# Designing a nanobody against a Flavobacteriales GP-PDE domain protein

A glutamate in one of the target's loops is the landmark of this site, with the starting nanobody's CDR2 gathered around it and offering backbone hydrogen bonds. Nearby are helices bearing leucine and phenylalanine, and another loop with a lysine, a methionine and an asparagine in a row. The target is a GP-PDE domain-containing protein from Flavobacteriales. All the structures and binding effects described here are computed, and none has been measured.

Target sequence: MNKEQIIIHRVNSIEFLKLIEHKFGCEIDIRTNGSSLILNHDPFASGESLIDFLDEYRHGTLVLNIKETGIEKTVLEEIRKRNISSYFLLDVEMPYTIKATMRNEKNIAVRFSEFETIENASFFISKLNWIWIDSITKVPINKENFKIINQYNICVVCPSLWNRVNEINNVKQNLDSYRFNNIKVITKMNHVNNWLKK

Starting nanobody (VHH): QVQLVESGGGSVQPGESLRLSCQASGRSIILFSMAWYRQAPGKQRELVARILLFGEASYGDSAWGRFTISRDNTRNTVYLQMTSLNVEDTAVYYCNGEYLDEDEDNRIYSYWGRGTQVTVSS

Predicted complex (target, then binder):
């Protein structure tokens, strides 16, 4: 993969963001501290200001993991103010997602995994722009579901996020056997070299 | 464990060039962000140049257009090529390396060399 196809996992600080080359994308976890939007994966904690983070953001595709229902509109307003053009919402609750499709808000990921069916993903074709393919025990892509998946912008979860570092090269080779239109991988900084073209 | 040792400093006249080297030991720099900082007498330490893991470089205002940072991961070494030196470039130059530990809640560890003196005098 090229650098533009790689998204760095859990970039919840400006200090970390500054270590990431601008061609890479970033994934962030968004919460509130009650009065403002912050970055943290865990609840009941403090975190970096989302606004301060976005002011520094010059990188690739931004994955906005929504950890609290009800902040989606406010997050999108801050994104729009900064002209960030490549982004999507992740882990948005279904009631919000359904309403969003009715108003043509398409930069939301539908999930696909061993436990989240391809049939559900098929329902959102032309309604959502992104599919998030989790690799809980394996990457669930095969010849039968490939054509459905390939109608989306794709983000595949690297096996390293599930502690299966030894599977990265095999997954990469298997993904390379398909002709994806638009595919990205989310991975850890330490494993970017496994995904890059030589 | 990680040790950074700068070399290549010295005295030069305005307009001349120098190449600084930073030799790392104890660990490979392949997963490190590497940088050069400098500190002139009576001033705060300032960033001169930074080079990220895959070669993206950035420069402080004082280095702009004159200095080039590069890295050689096989030799475990970082370079600062300085050209068109002037008296304002007189400072102690420090090598810095930063390591992101993704297994320790993305903690960032910072390592510093002892510095090398650069003196530009007419």

Residues are numbered sequentially along each chain, with no antibody numbering scheme. The landmark glutamate is the target's E21. Every change is made in the nanobody, and each variant is compared with the parent sequence, meaning the best design up to that point.

1. What does N106E do in CDR3? It gives a predicted loss in binding. The binder's N106 hydrogen-bonds to the backbone of target R10 and rests against target F16. Glutamate touches both residues but no longer makes the hydrogen bond. An acid near an arginine may look attractive, yet no salt bridge forms between them, and glutamate lacks the amide group that lets asparagine donate to a backbone carbonyl. Elsewhere, binder D103 gains a salt bridge with target K188, while binder L100 leaves target M189 and binder E102 loses a hydrogen bond to target N190. The parent sequence stays.

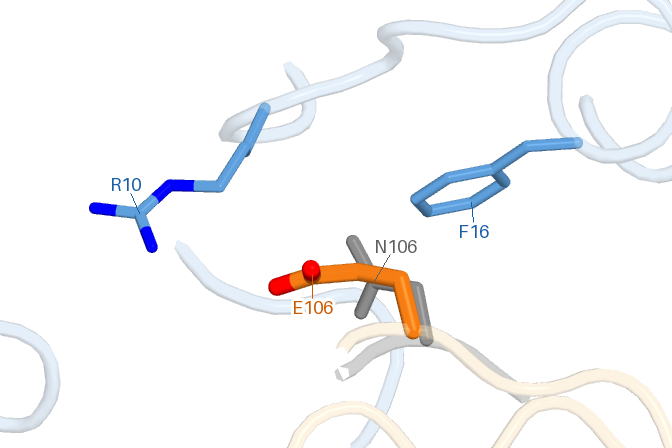
N106E beside target R10 and F16, with the old side chain in gray, the new one in orange and the target's residues in blue. Dashes in these pictures mark polar contacts in a single prediction; the text goes by what most predictions agree on, which may be fewer bonds.

2. How does E98V, also in CDR3, fare? The predicted effect is positive. The original glutamate only grazes target L19, a helix residue, whereas valine settles against it. A small hydrocarbon side chain is a natural neighbor for leucine, and the gain probably comes from replacing a charge with a nonpolar contact. Binder E56 stops leaning on target H22, but the balance is still favorable. E98V is carried forward into the parent sequence.

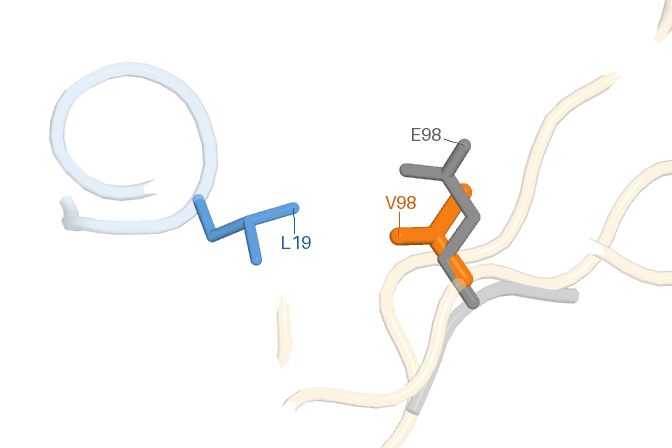
The E98V change, shown with target L19.

3. What follows from L52N in CDR2? The result is a large predicted loss. Binder L52 lies against target L19 and E21, while asparagine loses L19 and hardly reaches E21. The damage extends along the loop: binder L53 leaves target M189, and the backbone of binder F54 loses its hydrogen bonds to target K3 and E21. A new salt bridge from binder E56 to target K3 and closer contact between binder E102 and target N190 do not compensate. Leucine seems to seat this loop in a way that a polar residue of similar size cannot, and it is retained.

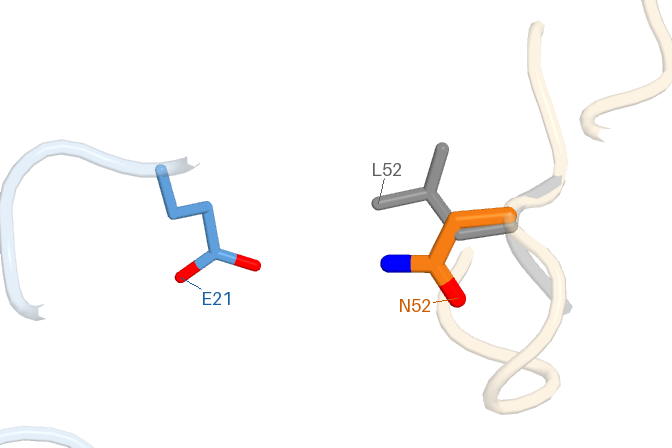
L52N near target E21, with the old binder laid onto the new pose.

4. Does G55N, further along CDR2, make a difference? Predicted binding is essentially unchanged. Binder G55 hydrogen-bonds to target E21 through its backbone, and asparagine does the same. The new side chain adds no contact, and binder L53 slips away from target M189. Because the bond belongs to the main chain, it can survive a swap of side chain, and asparagine is good at adopting the turn conformations often taken by glycine. With nothing gained, G55 stays.

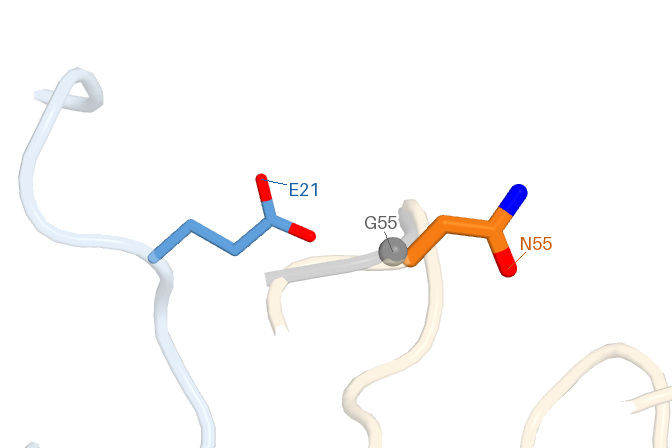
The G55N change next to target E21.

5. What about F54L, at the neighboring CDR2 position? This variant brings a predicted loss. The binder's F54 spreads across target E21, F24, V192, N193 and L196, and its backbone hydrogen-bonds to target K3 and E21. Leucine keeps only the contacts with F24 and V192, and those backbone bonds disappear. Binder G55 also loses its bond to target E21, and binder E56 its bond to the backbone of target H22. Being hydrophobic is apparently not enough here, and a broad ring may be needed to fill the space and steady the loop. The change is dropped.

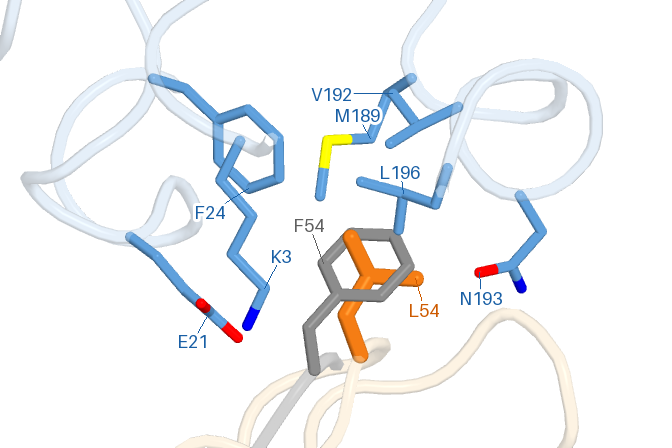
F54L among target K3, E21, F24, M189, V192, N193 and L196.

6. How does the charge reversal E102R play out in CDR3? The predicted effect is strongly negative. Binder E102 lies along target K188 and M189, and hydrogen-bonds to the backbone of M189 and N190 as well as to the N190 side chain. Arginine touches M189 and N190 but makes none of these bonds. A carboxylate can accept hydrogen bonds from backbone NH groups, whereas arginine's side chain is a donor and would bring positive charge close to K188. Binder N106 also loses target F16, and added CDR2 contacts with target K3 and H22 fail to make up the difference. E102 remains.

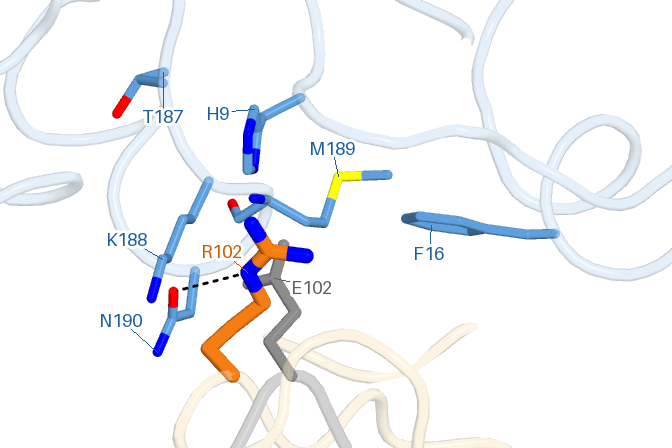
E102R with target H9, F16, T187, K188, M189 and N190.

7. What happens with I108V, near the end of CDR3? A predicted loss follows. Binder I108 spans target E15 and L19 on the helix, but valine, one carbon smaller, touches only E15. Binder L100 also loses its contact with target M189. The extra carbon probably provides the reach needed to cover this face of the helix, so the parent sequence keeps isoleucine.

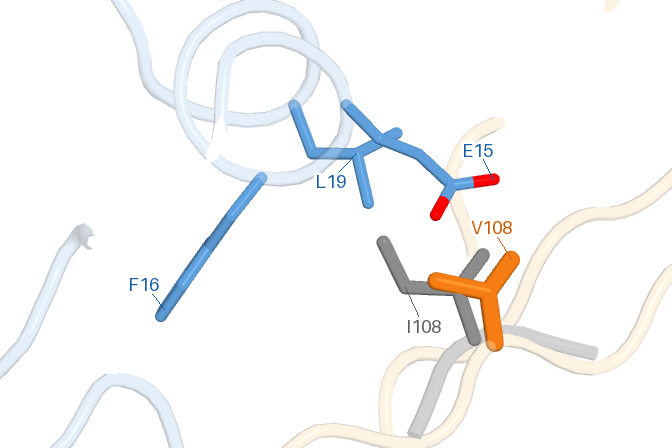
I108V beside target E15, F16 and L19.

8. What is the effect of F32L in CDR1? It yields a predicted gain. Neither phenylalanine nor leucine at this position makes a lasting contact with the target. The differences appear in CDR2, where binder F54 picks up target M189, binder E56 again leans on target H22, and binder L53 loses its hold on M189. The smaller residue may let neighboring loops settle differently, but the contacts do not clearly explain the result. F32L joins E98V in the parent sequence.

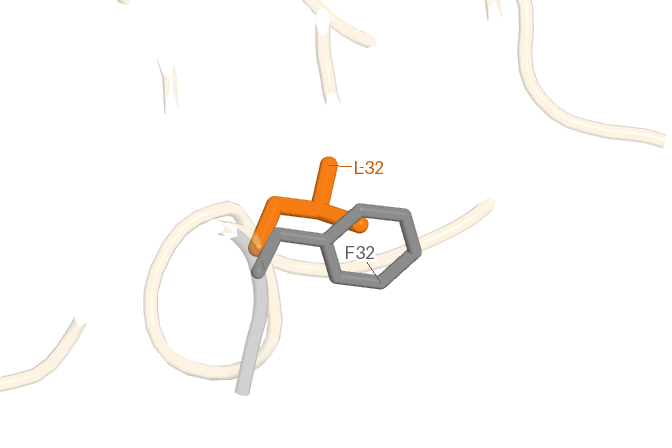
The F32L change, with no target residue close enough to be drawn.

9. Where does E102D, a shorter acid in CDR3, lead? It leads to a large predicted loss. Aspartate keeps the hydrogen bonds to the backbone of target M189 and N190 and to the N190 side chain, and it still touches N190. What it gives up is glutamate's close fit against target K188 and M189. New contacts from binder L53 to target M189 and from binder L100 to target L19 do not rescue it. Taken with E102R, this suggests that the position needs both a carboxylate and the length to lie along the target loop. The parent sequence is unchanged.

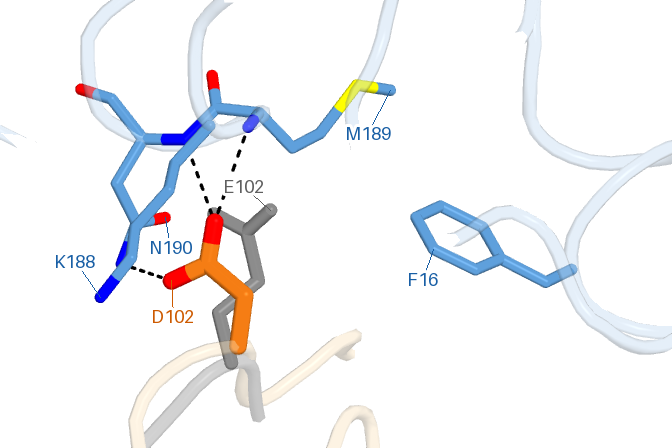
E102D with target F16, K188, M189 and N190.

10. How does I108V behave now that the parent sequence includes F32L? The predicted effect is negative again. In this background binder I108 touches target E15, F16 and L19, and valine keeps E15 and L19 but misses F16. Binder L100 gains contact with target L19, while binder E56 loses its fit against target H22 and a hydrogen bond to it. The missing helix contact differs from last time, but in both cases the smaller side chain covers less. I108 stays.

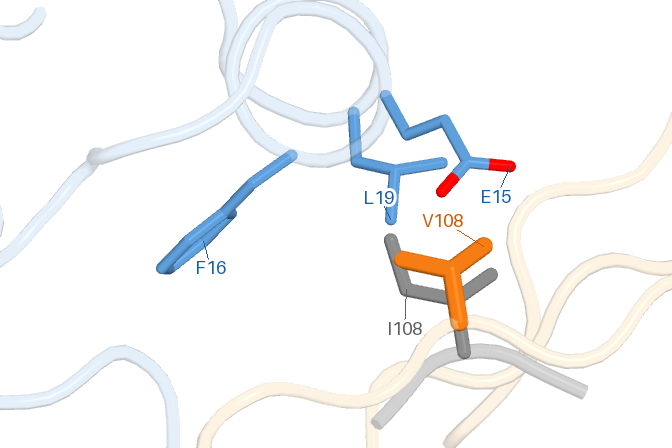
I108V in the F32L background, shown with target E15, F16 and L19.

11. And I108L at the same position? The predicted effect is neutral. Leucine is the same size as isoleucine and preserves the contacts with target E15, F16 and L19. Binder L32 now reaches target F16, L19 and M189, but CDR2 loses hydrogen bonds, from binder F54 to target K3 and from binder E56 to target H22. Alongside the valine variants, this implies that size matters more here than where the side chain branches. The change is not carried forward.

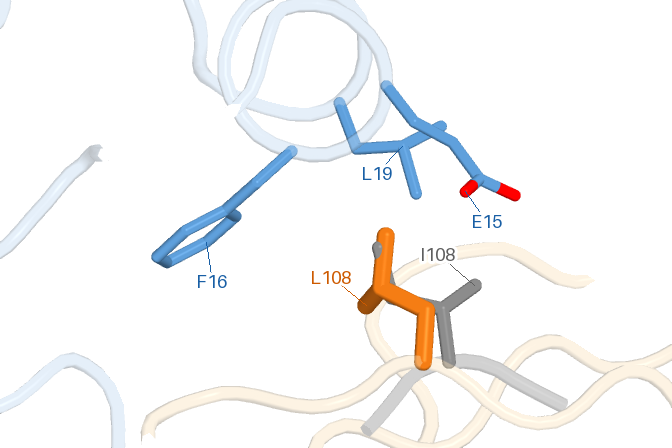
I108L against target E15, F16 and L19.

12. What comes of F54W in CDR2? There is no clear predicted gain or loss. Like the parent's phenylalanine, tryptophan lies against target F24, M189 and V192 and keeps a backbone hydrogen bond to target E21. It adds contact with target K3, E21 and L196, trades a close fit against target N193 for a hydrogen bond to it, and loses the backbone bond to K3. Either aromatic ring seems able to fill the space that leucine could not, though the larger one brings no net benefit. F54 is kept.

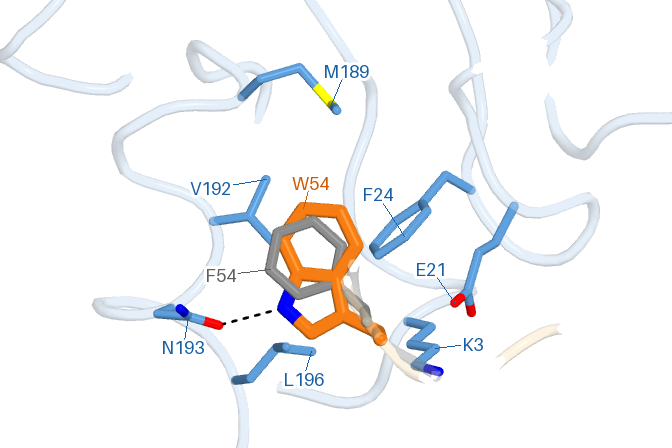
F54W among target K3, E21, F24, M189, V192, N193 and L196.

13. How does L53R, next door in CDR2, turn out? The outcome is a predicted gain. Binder L53 only brushes target E21 and M189. Arginine lies against M189, hydrogen-bonds to target N190, and makes a backbone hydrogen bond to E21. Its long stem and polar tip plausibly suit a methionine followed by an asparagine. Binder F54 also closes against target E21, while binder E56 gives up its backbone bond to E21 and no longer holds its negative charge near that glutamate, which may ease repulsion. L53R enters the parent sequence alongside F32L and E98V.

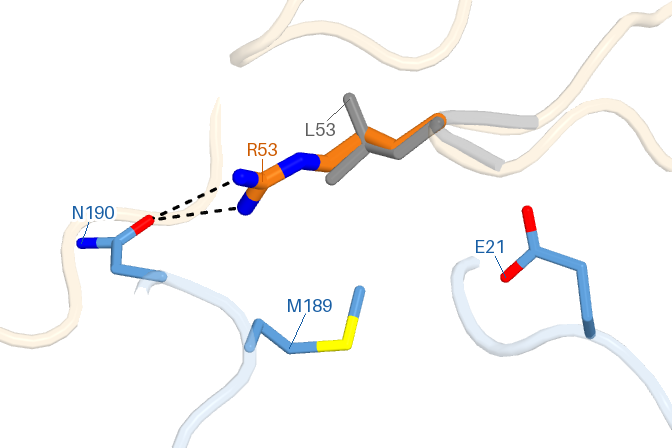
L53R with target E21, M189 and N190.

14. What does L52I, a swap between isomers, do to CDR2? It produces a large predicted loss. Binder L52 now lies against target L19, I20 and E21, and isoleucine keeps the last two but loses L19. Binder R53 and F54 both lose their backbone bonds to target E21, F54 also pulls away from that residue, and the charge of binder E56 moves back near it. Isoleucine branches closer to the backbone than leucine does, which may spoil the fit. As with L52N, losing L19 goes together with a disrupted loop, so shape seems to count as well as hydrophobicity. L52 stays.

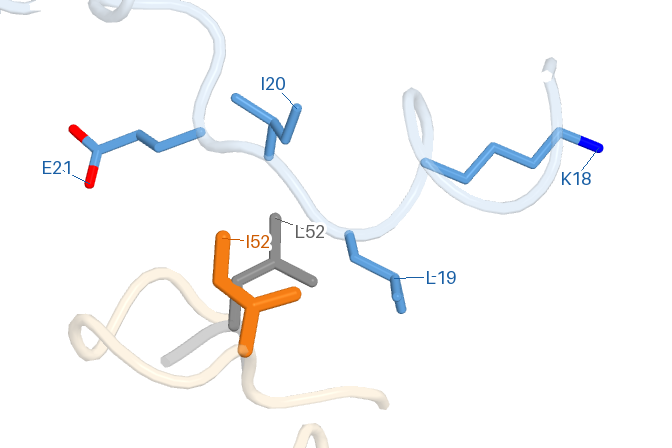
L52I beside target K18, L19, I20 and E21.

15. How is L100F received in CDR3? Its predicted effect is negative. Binder L100 touches target F16 and M189, whereas phenylalanine keeps F16 and exchanges M189 for target L19. Binder E102 loses its fit against target N190 and a hydrogen bond to it, and binder N106 loses its bond to the backbone of target R10. Binder D103 gains a salt bridge with target K188, which, as with N106E, is not enough. The ring probably nudges CDR3 away from its better polar contacts, and the change is left behind.

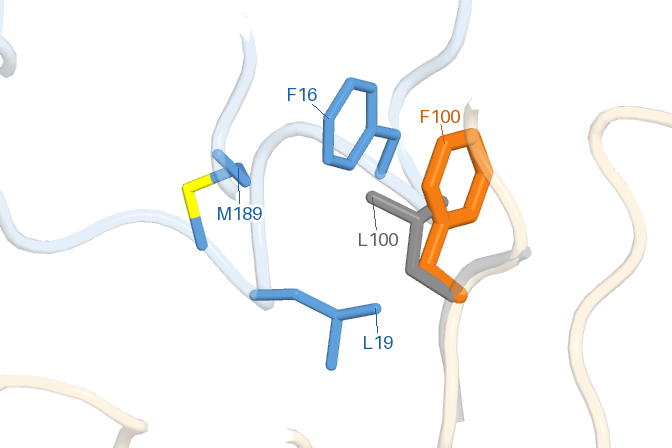
L100F with target F16, L19 and M189.

16. What does S33Y do in CDR1? The predicted loss is large. Binder S33 makes only glancing contact with target L19, and tyrosine presses against it. However, binder G55 loses its backbone bond to target E21, and binder E102 no longer rests against target N190. Since binder L52, V98 and I108 already surround L19, a bulky ring may crowd the interface and displace the other loops. Serine is retained.

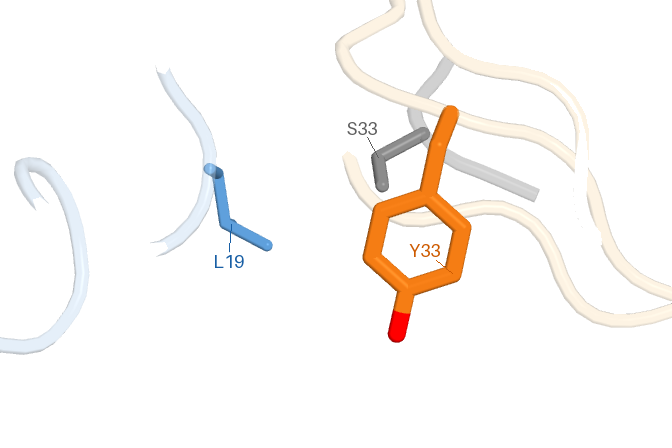
The S33Y change next to target L19.

17. Does V98I in CDR3 shift the balance? Predicted binding stays about level. Isoleucine sits against target L19 just as valine does and finds no new partner, while binder E102 loses its close fit against target N190. Either branched hydrocarbon appears to supply the nonpolar contact that the original glutamate lacked. The parent sequence keeps V98.

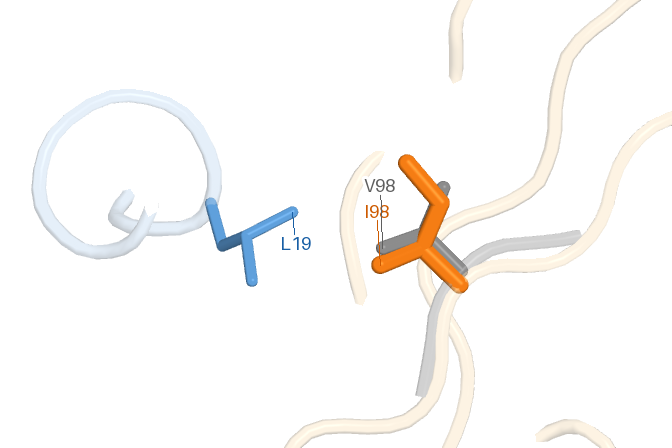
The V98I change next to target L19.

18. What happens when L52E puts an acid in CDR2? The predicted effect is strongly negative. Binder L52 lies against target L19, I20 and E21, but the variant cannot be placed on the target with confidence, so its contacts are unknown. A charge beside hydrophobic residues and another glutamate would plausibly be unfavorable, consistent with the preference for leucine over asparagine and isoleucine. The change is not adopted.

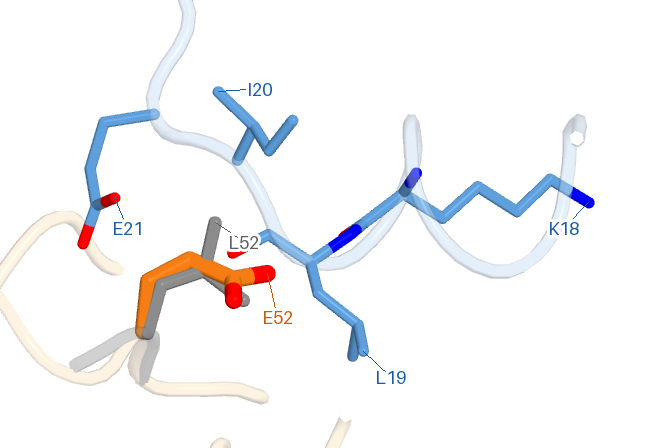
L52E near target K18, L19, I20 and E21, with the variant laid onto the earlier design's pose.

The best design overall is F32L+L53R+E98V. It shows a large predicted gain over the starting nanobody, and its interface is modelled with confidence.

Final sequence: QVQLVESGGGSVQPGESLRLSCQASGRSIILLSMAWYRQAPGKQRELVARILRFGEASYGDSAWGRFTISRDNTRNTVYLQMTSLNVEDTAVYYCNGVYLDEDEDNRIYSYWGRGTQVTVSS

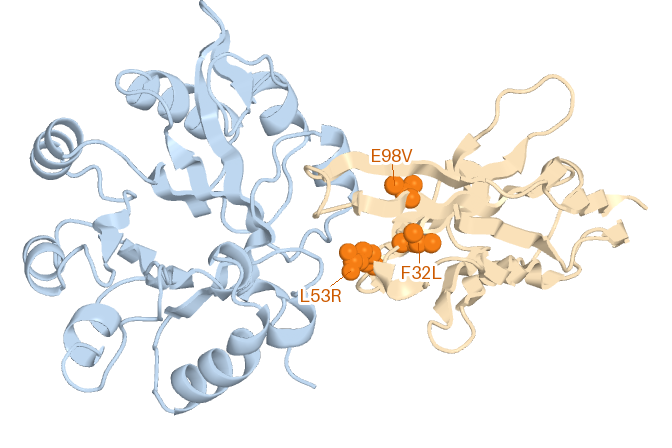
The whole final complex, with the target in pale blue, the binder in pale orange and the side chains that differ from the start as orange spheres.

So what does this target want? Around target E21, the predictions favor a CDR2 that offers backbone hydrogen bonds from binder positions 53 to 55, with binder E56 bonding to target H22. They favor leucine at binder 52, arginine at 53 to reach target M189 and N190, and an aromatic ring at 54 against target F24 and V192. Binder 55 tolerates glycine or asparagine.

On the helix carrying target E15, F16 and L19, the predictions favor aliphatic side chains of the proper size: valine or isoleucine at binder 98, leucine at 100, and isoleucine or leucine at 108. The main polar anchors of CDR3 are glutamate at 102, for the target's K188 to N190 loop, and asparagine at 106, for the backbone of target R10. In CDR1, leucine is preferred to phenylalanine at 32, for reasons that remain unclear.

The predictions argue most strongly against replacing binder L52 or E102, even with close relatives, and against tyrosine at 33. They also disfavor smaller side chains at 54 and 108, a phenyl ring at 100, and glutamate at 98 or 106. A new salt bridge or extra hydrophobic contact is not expected to pay off when it costs the hydrogen bonds around target E21 and N190.